# Fitting a nanobody to a Roadblock/LC7 domain

The target, a bacterial Roadblock/LC7 domain-containing protein, poses a problem of mixed chemistry. A binder must cover hydrophobic side chains while satisfying the charges and exposed backbone around them. All structures and binding outcomes here are computational predictions, not measurements.

Target: MKLHPEAEAFCREKLGGLIDRCEGAYGAILSTIDGNELTAATQRELPTSRIAAMSSSLVALGETMAREARQQACKFVIVENSDGYAVTMRITPRLVLTSFAGKQANLGMLLSSSRATADVIASSVKTS

Starting nanobody: QVQLVESGGGLVQAGGSLRLSCAASGSTFSFISTGWYRQAPGKERELVAAINFSGIINYADSVKGRFTISRDNAKNTVYLQMNSLKPEDTAVYYCNFKGLYIEGYYLDVEPYWGKGTPVTVSS

Predicted starting complex, target first:
Amino acid sequence: MKLHPEAEAFCREKLGGLIDRCEGAYGAILSTIDGNELTAATQRELPTSRIAAMSSSLVALGETMAREARQQACKFVIVENSDGYAVTMRITPRLVLTSFAGKQANLGMLLSSSRATADVIASSVKTS
Amino acid sequence: QVQLVESGGGLVQAGGSLRLSCAASGSTFSFISTGWYRQAPGKERELVAAINFSGIINYADSVKGRFTISRDNAKNTVYLQMNSLKPEDTAVYYCNFKGLYIEGYYLDVEPYWGKGTPVTVSS
């Protein structure tokens, strides 16, 4: 997997912006739908390559569940944990965004900030 | 189809000013950077000024203090204000916009170039 340095810098800045704008957010990972990490912005030590692989599976299951329940498109997969949240979403046909925040974070703000970041990245990528 | 339309070039006396503009149209995606390059006869194309995705501006040493780059993201337009022009600034000026694209397992940068606008600075 190759990532052009300027493309990496752009994506990393946008991920960093998510963390800066969303109080309590401490990690954001951009990955492929196949589970390969492209880049990440983190304030805590995270196994970002393993999370990228897990995020691919979460998106696939979430999308399958949405179709089976006739709920159309899957917008987010949310994992609410004892000490925080993980949110995963498909942002283009090939790209996935995963974000993490602590328990004290506002989930609505995490969701809206994650969508805003995803939209900026998606709108900058030419689709074929 | 992405189209770049440049304007503002021409003939000007040394010490004068010109303002170049370049509008990008036909894009279904946002650009991550924009800038101006120039090519004088017998020379290679060189960077004049660029603005990246962070808004960080980079100028060639030869134009610092004399040229100012700016942009209007709502219009996908980049400008170059050229003051205190010298005969050495004579060149064809090209605008450049860059976008991201995915090819296979590669996230890459694709440059888009204008056709160029000639600037001649006479003594």
């Amino acid at each position: 997997m190759k990532l052009h340095p300027e493309a990496e810098a752009f994506c990393r800045e946008k991920l960093g912006g998510l963390i800066d704008r969303c109080e309590g957010a401490y990690g954001a990972i951009l990955s492929t739908i196949d589970g390969n990490e492209l880049t990440a912005a983190t304030q805590r030590e995270l196994p970002t390559s393993r999370i990228a692989a897990m995020s691919s599976s979460l998106v696939a299951l979430g999308e399958t569940m949405a179709r089976e329940a006739r709920q159309q498109a899957c917008k987010f997969v949310i994992v609410e944990n004892s000490d925080g949240y993980a949110v995963t979403m498909r942002i283009t046909p090939r790209l996935v965004l995963t974000s993490f925040a602590g328990k004290q974070a506002n989930l609505g703000m995490l969701l809206s900030s994650s969508r805003a970041t995803a939209d900026v990245i998606a709108s900058s990528v030419k689709t074929s | 189809q992405v189209q770049l339309v440049e304007s503002g070039g021409g003939l000007v006396q040394a010490g004068g000013s010109l303002r170049l503009s370049c509008a990008a149209s036909g894009s279904t995606f946002s650009f991550i950077s924009t800038g101006w390059y120039r090519q004088a006869p017998g020379k290679e194309r060189e960077l004049v000024a660029a603005i990246n995705f962070s808004g960080i501006i980079n100028y060639a040493d030869s134009v610092k203090g004399r040229f100012t780059i700016s942009r209007d993201n709502a219009k996908n337009t980049v400008y170059l204000q050229m003051n205190s022009l010298k005969p050495e600034d004579t060149a064809v000026y090209y605008c450049n916009f860059k976008g991201l694209y995915i090819e296979g397992y590669y996230l890459d940068v694709e440059p888009y170039w204008g056709k160029g606008t000639p600037v001649t600075v006479s003594s």

Numbering is sequential along each chain, not by an antibody scheme. Edited residues belong to the binder, and their contact partners to the target. Each mutant is compared with the parent, the best design so far, and replaces it only by improving on it.

## The target's C-terminal end and first helix

Problem: Consider Phe29 to Tyr, Ser30 to Asn and Gly99 to Leu. In CDR1, Phe29 rests on target Lys126 and Ser30 pairs backbones with Ser123; in CDR3, Gly99 grazes Ser124. Would the complex be more or less stable?

Solution: More stable, by prediction, so all these edits carry forward. Tyr29 hydrogen-bonds to Thr127, Asn30 hydrogen-bonds to Ser124, and Leu99 packs against Ser124 and Lys126. Together they probably secure the target's tail.

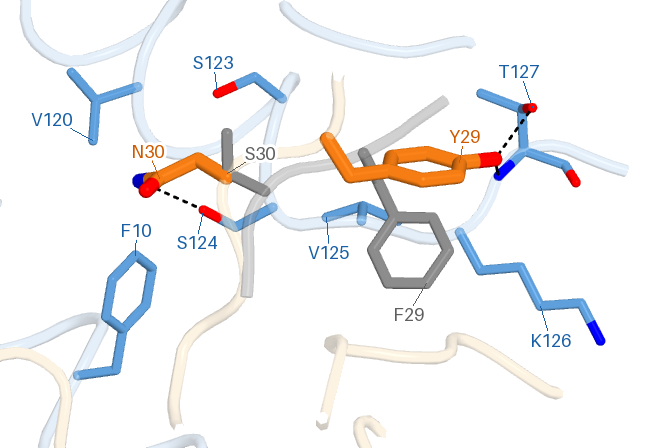
Phe29 to Tyr and Ser30 to Asn near target Ser123 through Thr127, with old side chains gray, new ones orange and target residues blue. Each close-up shows one of several predicted models, with close polar atoms joined by dashes; the text counts only contacts that most of the models share.

Problem: Take Tyr29 to His, Ser33 to Pro and Asp108 to Arg. Tyr29 holds target Thr127, Ser33 hydrogen-bonds to Glu6, and Asp108 brushes His4 and Ala7. Does this mutant lose affinity?

Solution: Yes, predicted affinity drops sharply, and no reliable binding mode emerges. Proline cannot supply serine's hydrogen bond, but any of the edits could be responsible.

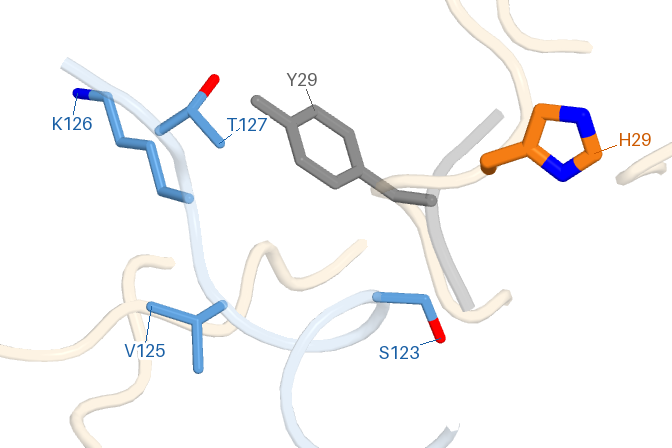
Tyr29 to His, overlaid on the parent's pose, near target Lys126 and Thr127.

Problem: Take Asn30 to Gly, Lys98 to Leu and Leu107 to Val. Asn30 bonds to target Ser124, Lys98 forms a salt bridge with Glu6, and Leu107 contacts Leu3, Ala7 and Leu38. Is this mutant at least as good as the parent?

Solution: No, it is predicted to fall far short, with its placement uncertain. Removing a polar side chain, a charge and hydrophobic reach together may cost too much.

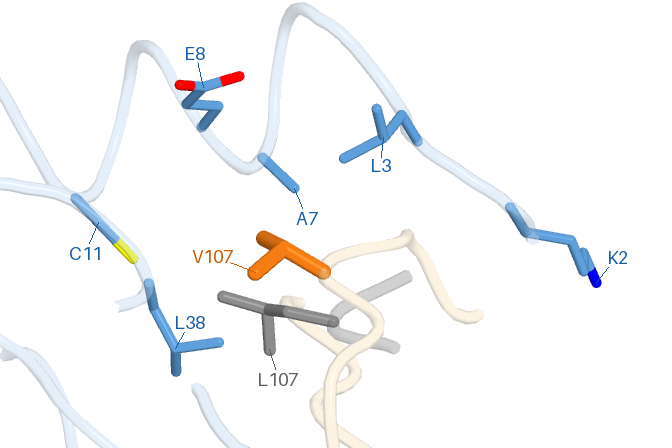
Leu107 to Val near target Leu3, Ala7 and Leu38.

Problem: Leu99 lies against target Ser124 and Lys126, while Asp108 hardly reaches His4. Determine whether binding rises after Leu99 to Phe and Asp108 to Trp.

Solution: No, computed binding falls steeply. Trp108 packs on His4, but Phe99 only skims Ser124, and binder Asn30 loses a hydrogen bond to that serine. A rigid ring may fit poorly at 99.

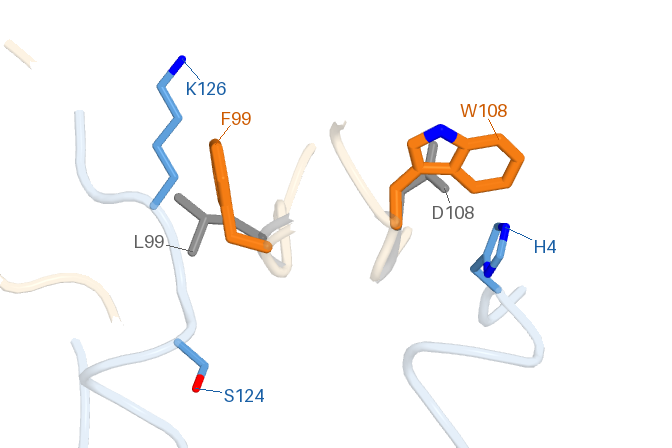
Leu99 to Phe and Asp108 to Trp near target His4, Ser124 and Lys126.

Problem: Try Tyr29 to Trp and, in CDR2, Ser54 to His. The old residues hydrogen-bond to target Thr127 and Glu13, respectively. Would the complex be more or less stable?

Solution: Much less stable, as modelled. His54 keeps the Glu13 bond, but Trp29 has none to Thr127, and binder Leu99, Tyr101 and Glu110 lose their packing on Lys126. A disturbed tail is the likely cost.

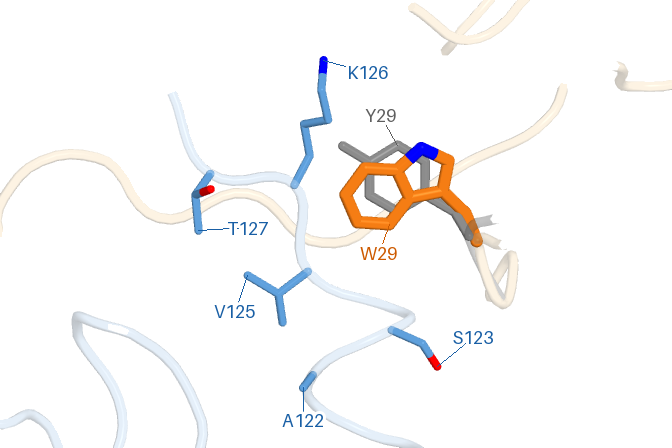
Tyr29 to Trp near target Ser123, Val125, Lys126 and Thr127.

## The N-terminal segment and the hydrophobic patch

Problem: Consider Tyr105 to Leu and Val109 to Tyr. Tyr105 pairs backbones with target Lys2 and touches Asn36; Val109 sits against His4, Glu6 and Ala7. Does this mutant lose affinity?

Solution: Yes, the predicted loss is large, and the binder finds no convincing position. Tyrosine may be too big for valine's place against the helix.

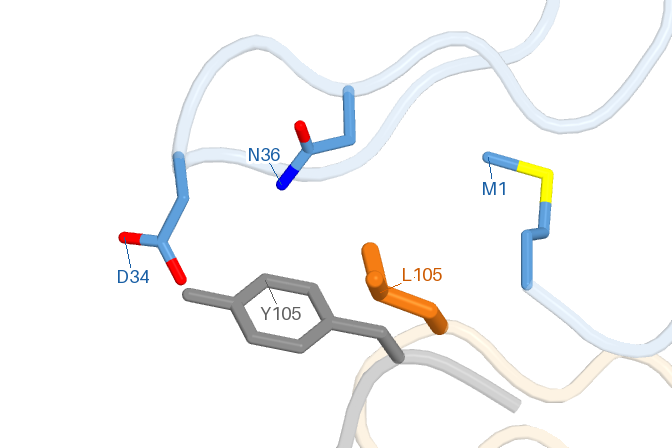
Tyr105 to Leu near target Met1, Asp34 and Asn36.

Problem: Now combine Tyr105 to Leu with Asn30 to Asp and Leu100 to Ile. Asn30 bonds to target Ser123 and Ser124; Leu100 covers Ala7, Phe10, Ser124 and Val125. Does this mutant measure up to the parent?

Solution: Yes, it roughly matches it in prediction, so the parent stays. Ile100 keeps leucine's contacts, Asp30 keeps its backbone bonds, and Leu105 still pairs with Lys2. Tolerance of Leu105 points to Tyr109 as the previous mutant's trouble.

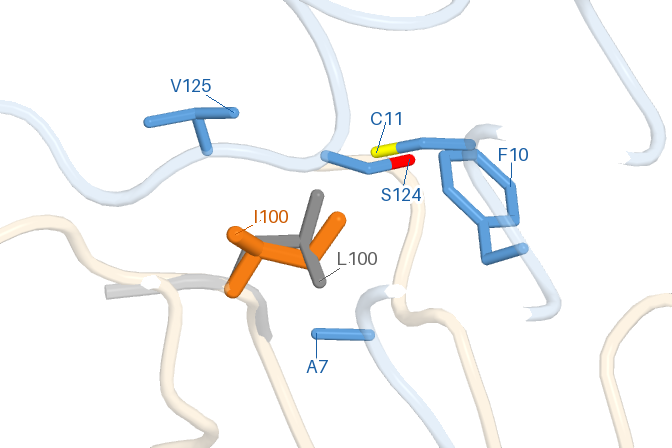
Leu100 to Ile near target Ala7, Phe10 and Val125.

Problem: Leu99 contacts target Ser124 and Lys126, and Leu107 contacts Leu3, Ala7 and Leu38. Determine whether binding rises after Leu99 to Ile and Leu107 to Phe.

Solution: No, predicted binding stays flat. Ile99 retains Lys126 and Phe107 newly reaches Cys11 and Val125, but binder Ser33 and Lys98 lose their bonds to Glu6. Gains and losses may cancel.

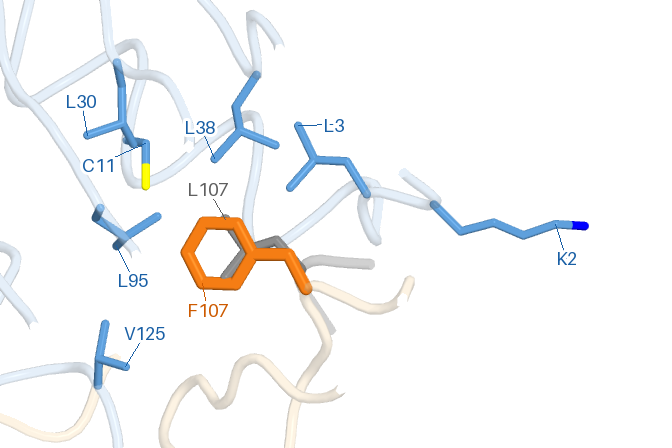
Leu107 to Phe near target Leu3, Cys11, Leu38 and Val125.

## Aromatic and aliphatic contacts around Phe10 and Lys126

Problem: Try Tyr29 to His and Phe53 to Tyr. Tyr29 bonds to target Thr127, and Phe53 spans Ala9, Phe10 and Glu13. Would the complex be more or less stable?

Solution: Less stable, by prediction. His29 bonds to the Val125 backbone instead, Tyr53 retains only Phe10, and binder Asn30 loses a bond to Ser124. Poorer contact at either edited site could explain it.

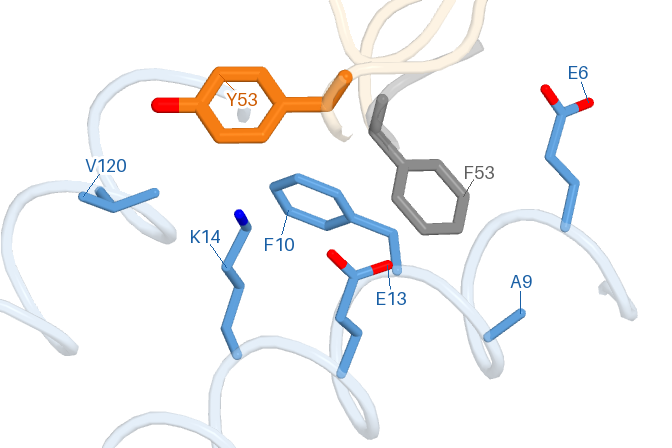
Phe53 to Tyr near target Ala9, Phe10 and Glu13.

Problem: Take Tyr101 to Trp and Tyr112 to Trp. Tyr101 leans on target Lys126, which Tyr112 scarcely reaches. Does this mutant lose affinity?

Solution: No, predicted affinity is preserved, and the parent stays. Both tryptophans pack on Lys126, but extra ring surface against this flexible side chain seems to add little.

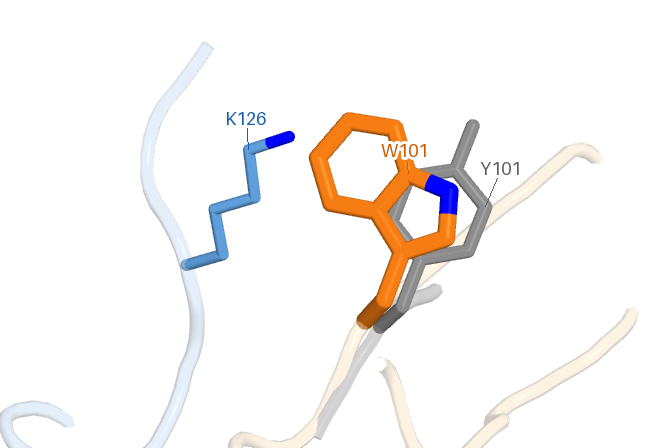
Tyr101 to Trp beside target Lys126.

Problem: Consider Ser54 to Thr and Leu100 to Tyr. Ser54 bonds to target Glu13, and Leu100 nestles among Ala7, Phe10 and Val125. Is this mutant at least the parent's equal?

Solution: No, it is predicted to be far weaker, with no dependable pose. Threonine keeps a hydroxyl, so the likelier cause is tyrosine crowding a site that accepts leucine and isoleucine.

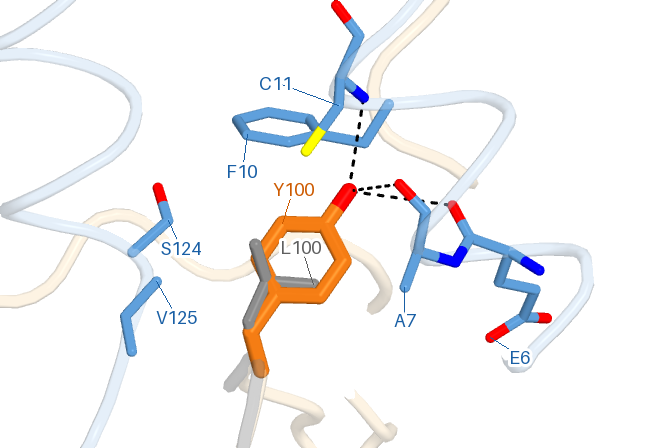
Leu100 to Tyr near target Ala7, Phe10 and Val125.

Problem: Leu99 packs on target Ser124 and Lys126, and Val109 on His4, Glu6 and Ala7. Determine whether binding rises after Leu99 to Gly and Val109 to Ser.

Solution: No, modelled binding falls heavily and the docking becomes uncertain. Both edits strip nonpolar surface, probably leaving CDR3 poorly supported.

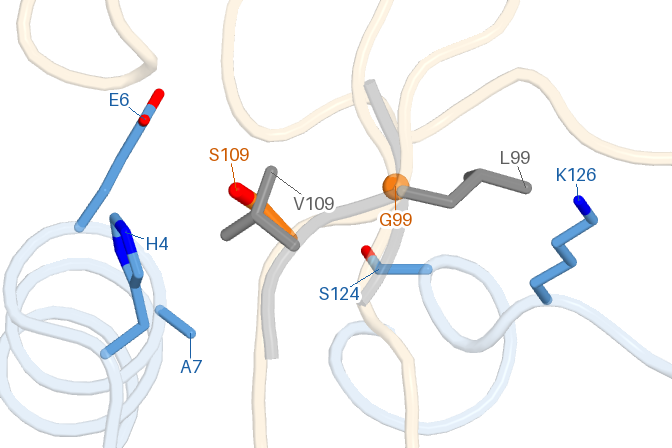
Val109 to Ser and Leu99 to Gly near target His4, Ala7, Ser124 and Lys126.

Problem: Try Asn30 to Asp, Ile32 to Phe and Tyr112 to Asn. Asn30 bonds to target Ser124, Ile32 contacts Glu6 and Phe10, and Tyr112 grazes Lys126. Would the complex be more or less stable?

Solution: Far less stable, by prediction, with no trustworthy arrangement. Asp30 is tolerated in an earlier mutant, so crowding by Phe32 or loss of the ring at 112 is more suspect.

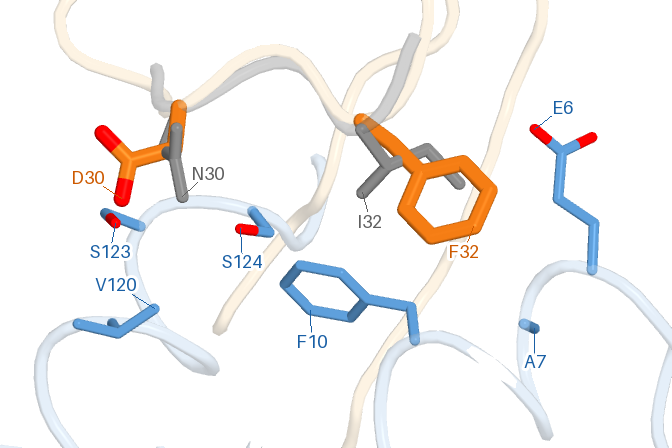
Asn30 to Asp and Ile32 to Phe, overlaid on the parent's pose, near target Glu6, Phe10 and Ser124.

## The CDR3 tip and the charged rim

Problem: Take Ile102 to Phe and Tyr105 to Gly. Ile102 contacts target Arg94, Leu95 and Val125; Tyr105 contacts Lys2 and Asn36. Does this mutant lose affinity?

Solution: No, it gains predicted affinity and becomes the parent. Phe102 packs on target Thr32, Arg94 and Leu95, while Gly105 makes little contact and binder Tyr106 gains a bond to the His4 backbone. The ring may fill its site better, or glycine may let the loop resettle.

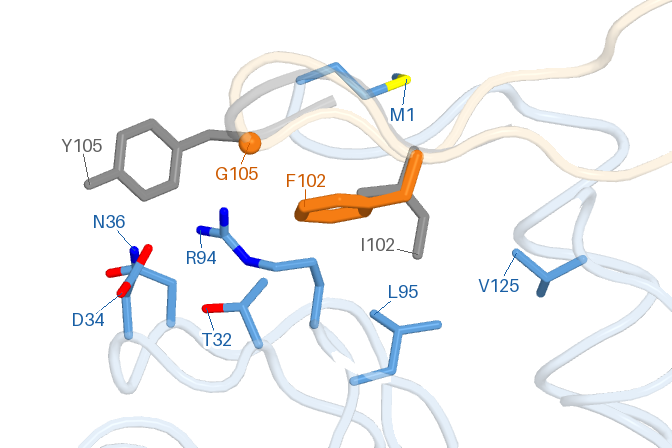
Ile102 to Phe and Tyr105 to Gly near target Thr32, Asn36, Arg94 and Leu95.

Problem: Consider Tyr101 to Asp and Gly105 to Glu. Tyr101 rests on target Lys126, and Gly105 brushes Lys2 and Leu38. Does this mutant clear the bar set by the parent?

Solution: Yes, it is predicted to surpass it, and both edits carry forward. Asp101 still contacts Lys126, and Glu105 forms a salt bridge with Arg94, though it sits near the like-charged Asp34. Attraction to the basic residues probably outweighs that repulsion.

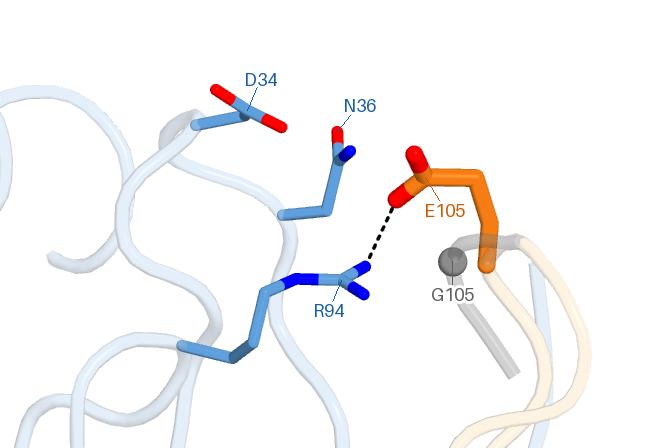
Gly105 to Glu near target Asp34, Asn36 and Arg94.

Problem: Ile32 packs on target Glu6 and Phe10, Lys98 now hardly reaches Glu6, and Gly104 bonds through its backbone to Arg94. Determine whether binding rises after Ile32 to Arg, Lys98 to Arg and Gly104 to Gln.

Solution: No, predicted binding plunges, leaving no credible pose. Arginine may fit badly against Phe10, or the loop may need glycine's flexibility.

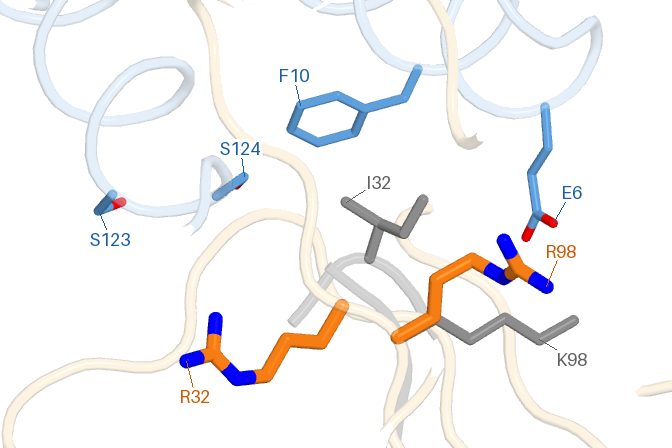
Ile32 to Arg and Lys98 to Arg, overlaid on the parent's pose, near target Glu6 and Phe10.

## What this target wants

The best design carries Tyr29, Asn30, Leu99, Asp101, Phe102 and Glu105. It has a confidently modelled interface and is predicted to bind far better than the start.

Final nanobody: QVQLVESGGGLVQAGGSLRLSCAASGSTYNFISTGWYRQAPGKERELVAAINFSGIINYADSVKGRFTISRDNAKNTVYLQMNSLKPEDTAVYYCNFKLLDFEGEYLDVEPYWGKGTPVTVSS

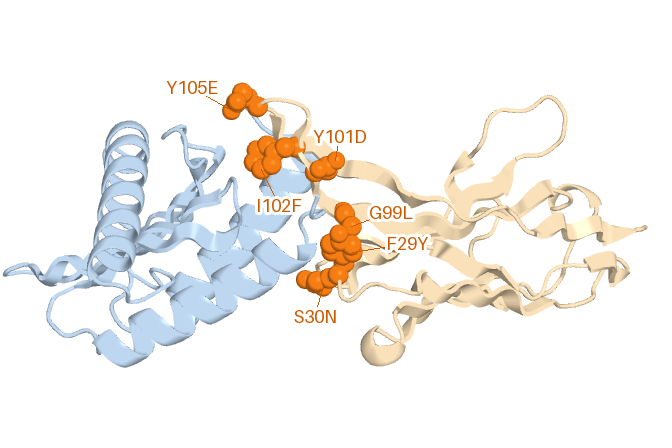
The final complex, with the target pale blue, the binder pale orange and side chains that differ from the start as orange spheres.

Because edits come in groups, each preference is an inference. At the target's tail, the predictions favor binder Tyr29 bonding to Thr127, Asn or Asp at 30 beside Ser124, and Leu or Ile at 99. Against the first helix, they favor hydrophobic side chains: Ile32, Phe53, Val109, and Leu or Ile at 100, whose backbone also pairs with the tail. Ser54 supplies a bond to target Glu13, and Leu or Phe suits 107 beside target Leu3. Around target Arg94 and Lys126, they favor Phe102 for packing and acidic residues at 101 and 105.

The predictions disfavor mutants that put rings at 32, 99, 100 or 109, replace Tyr29, or strip several contacting side chains at once.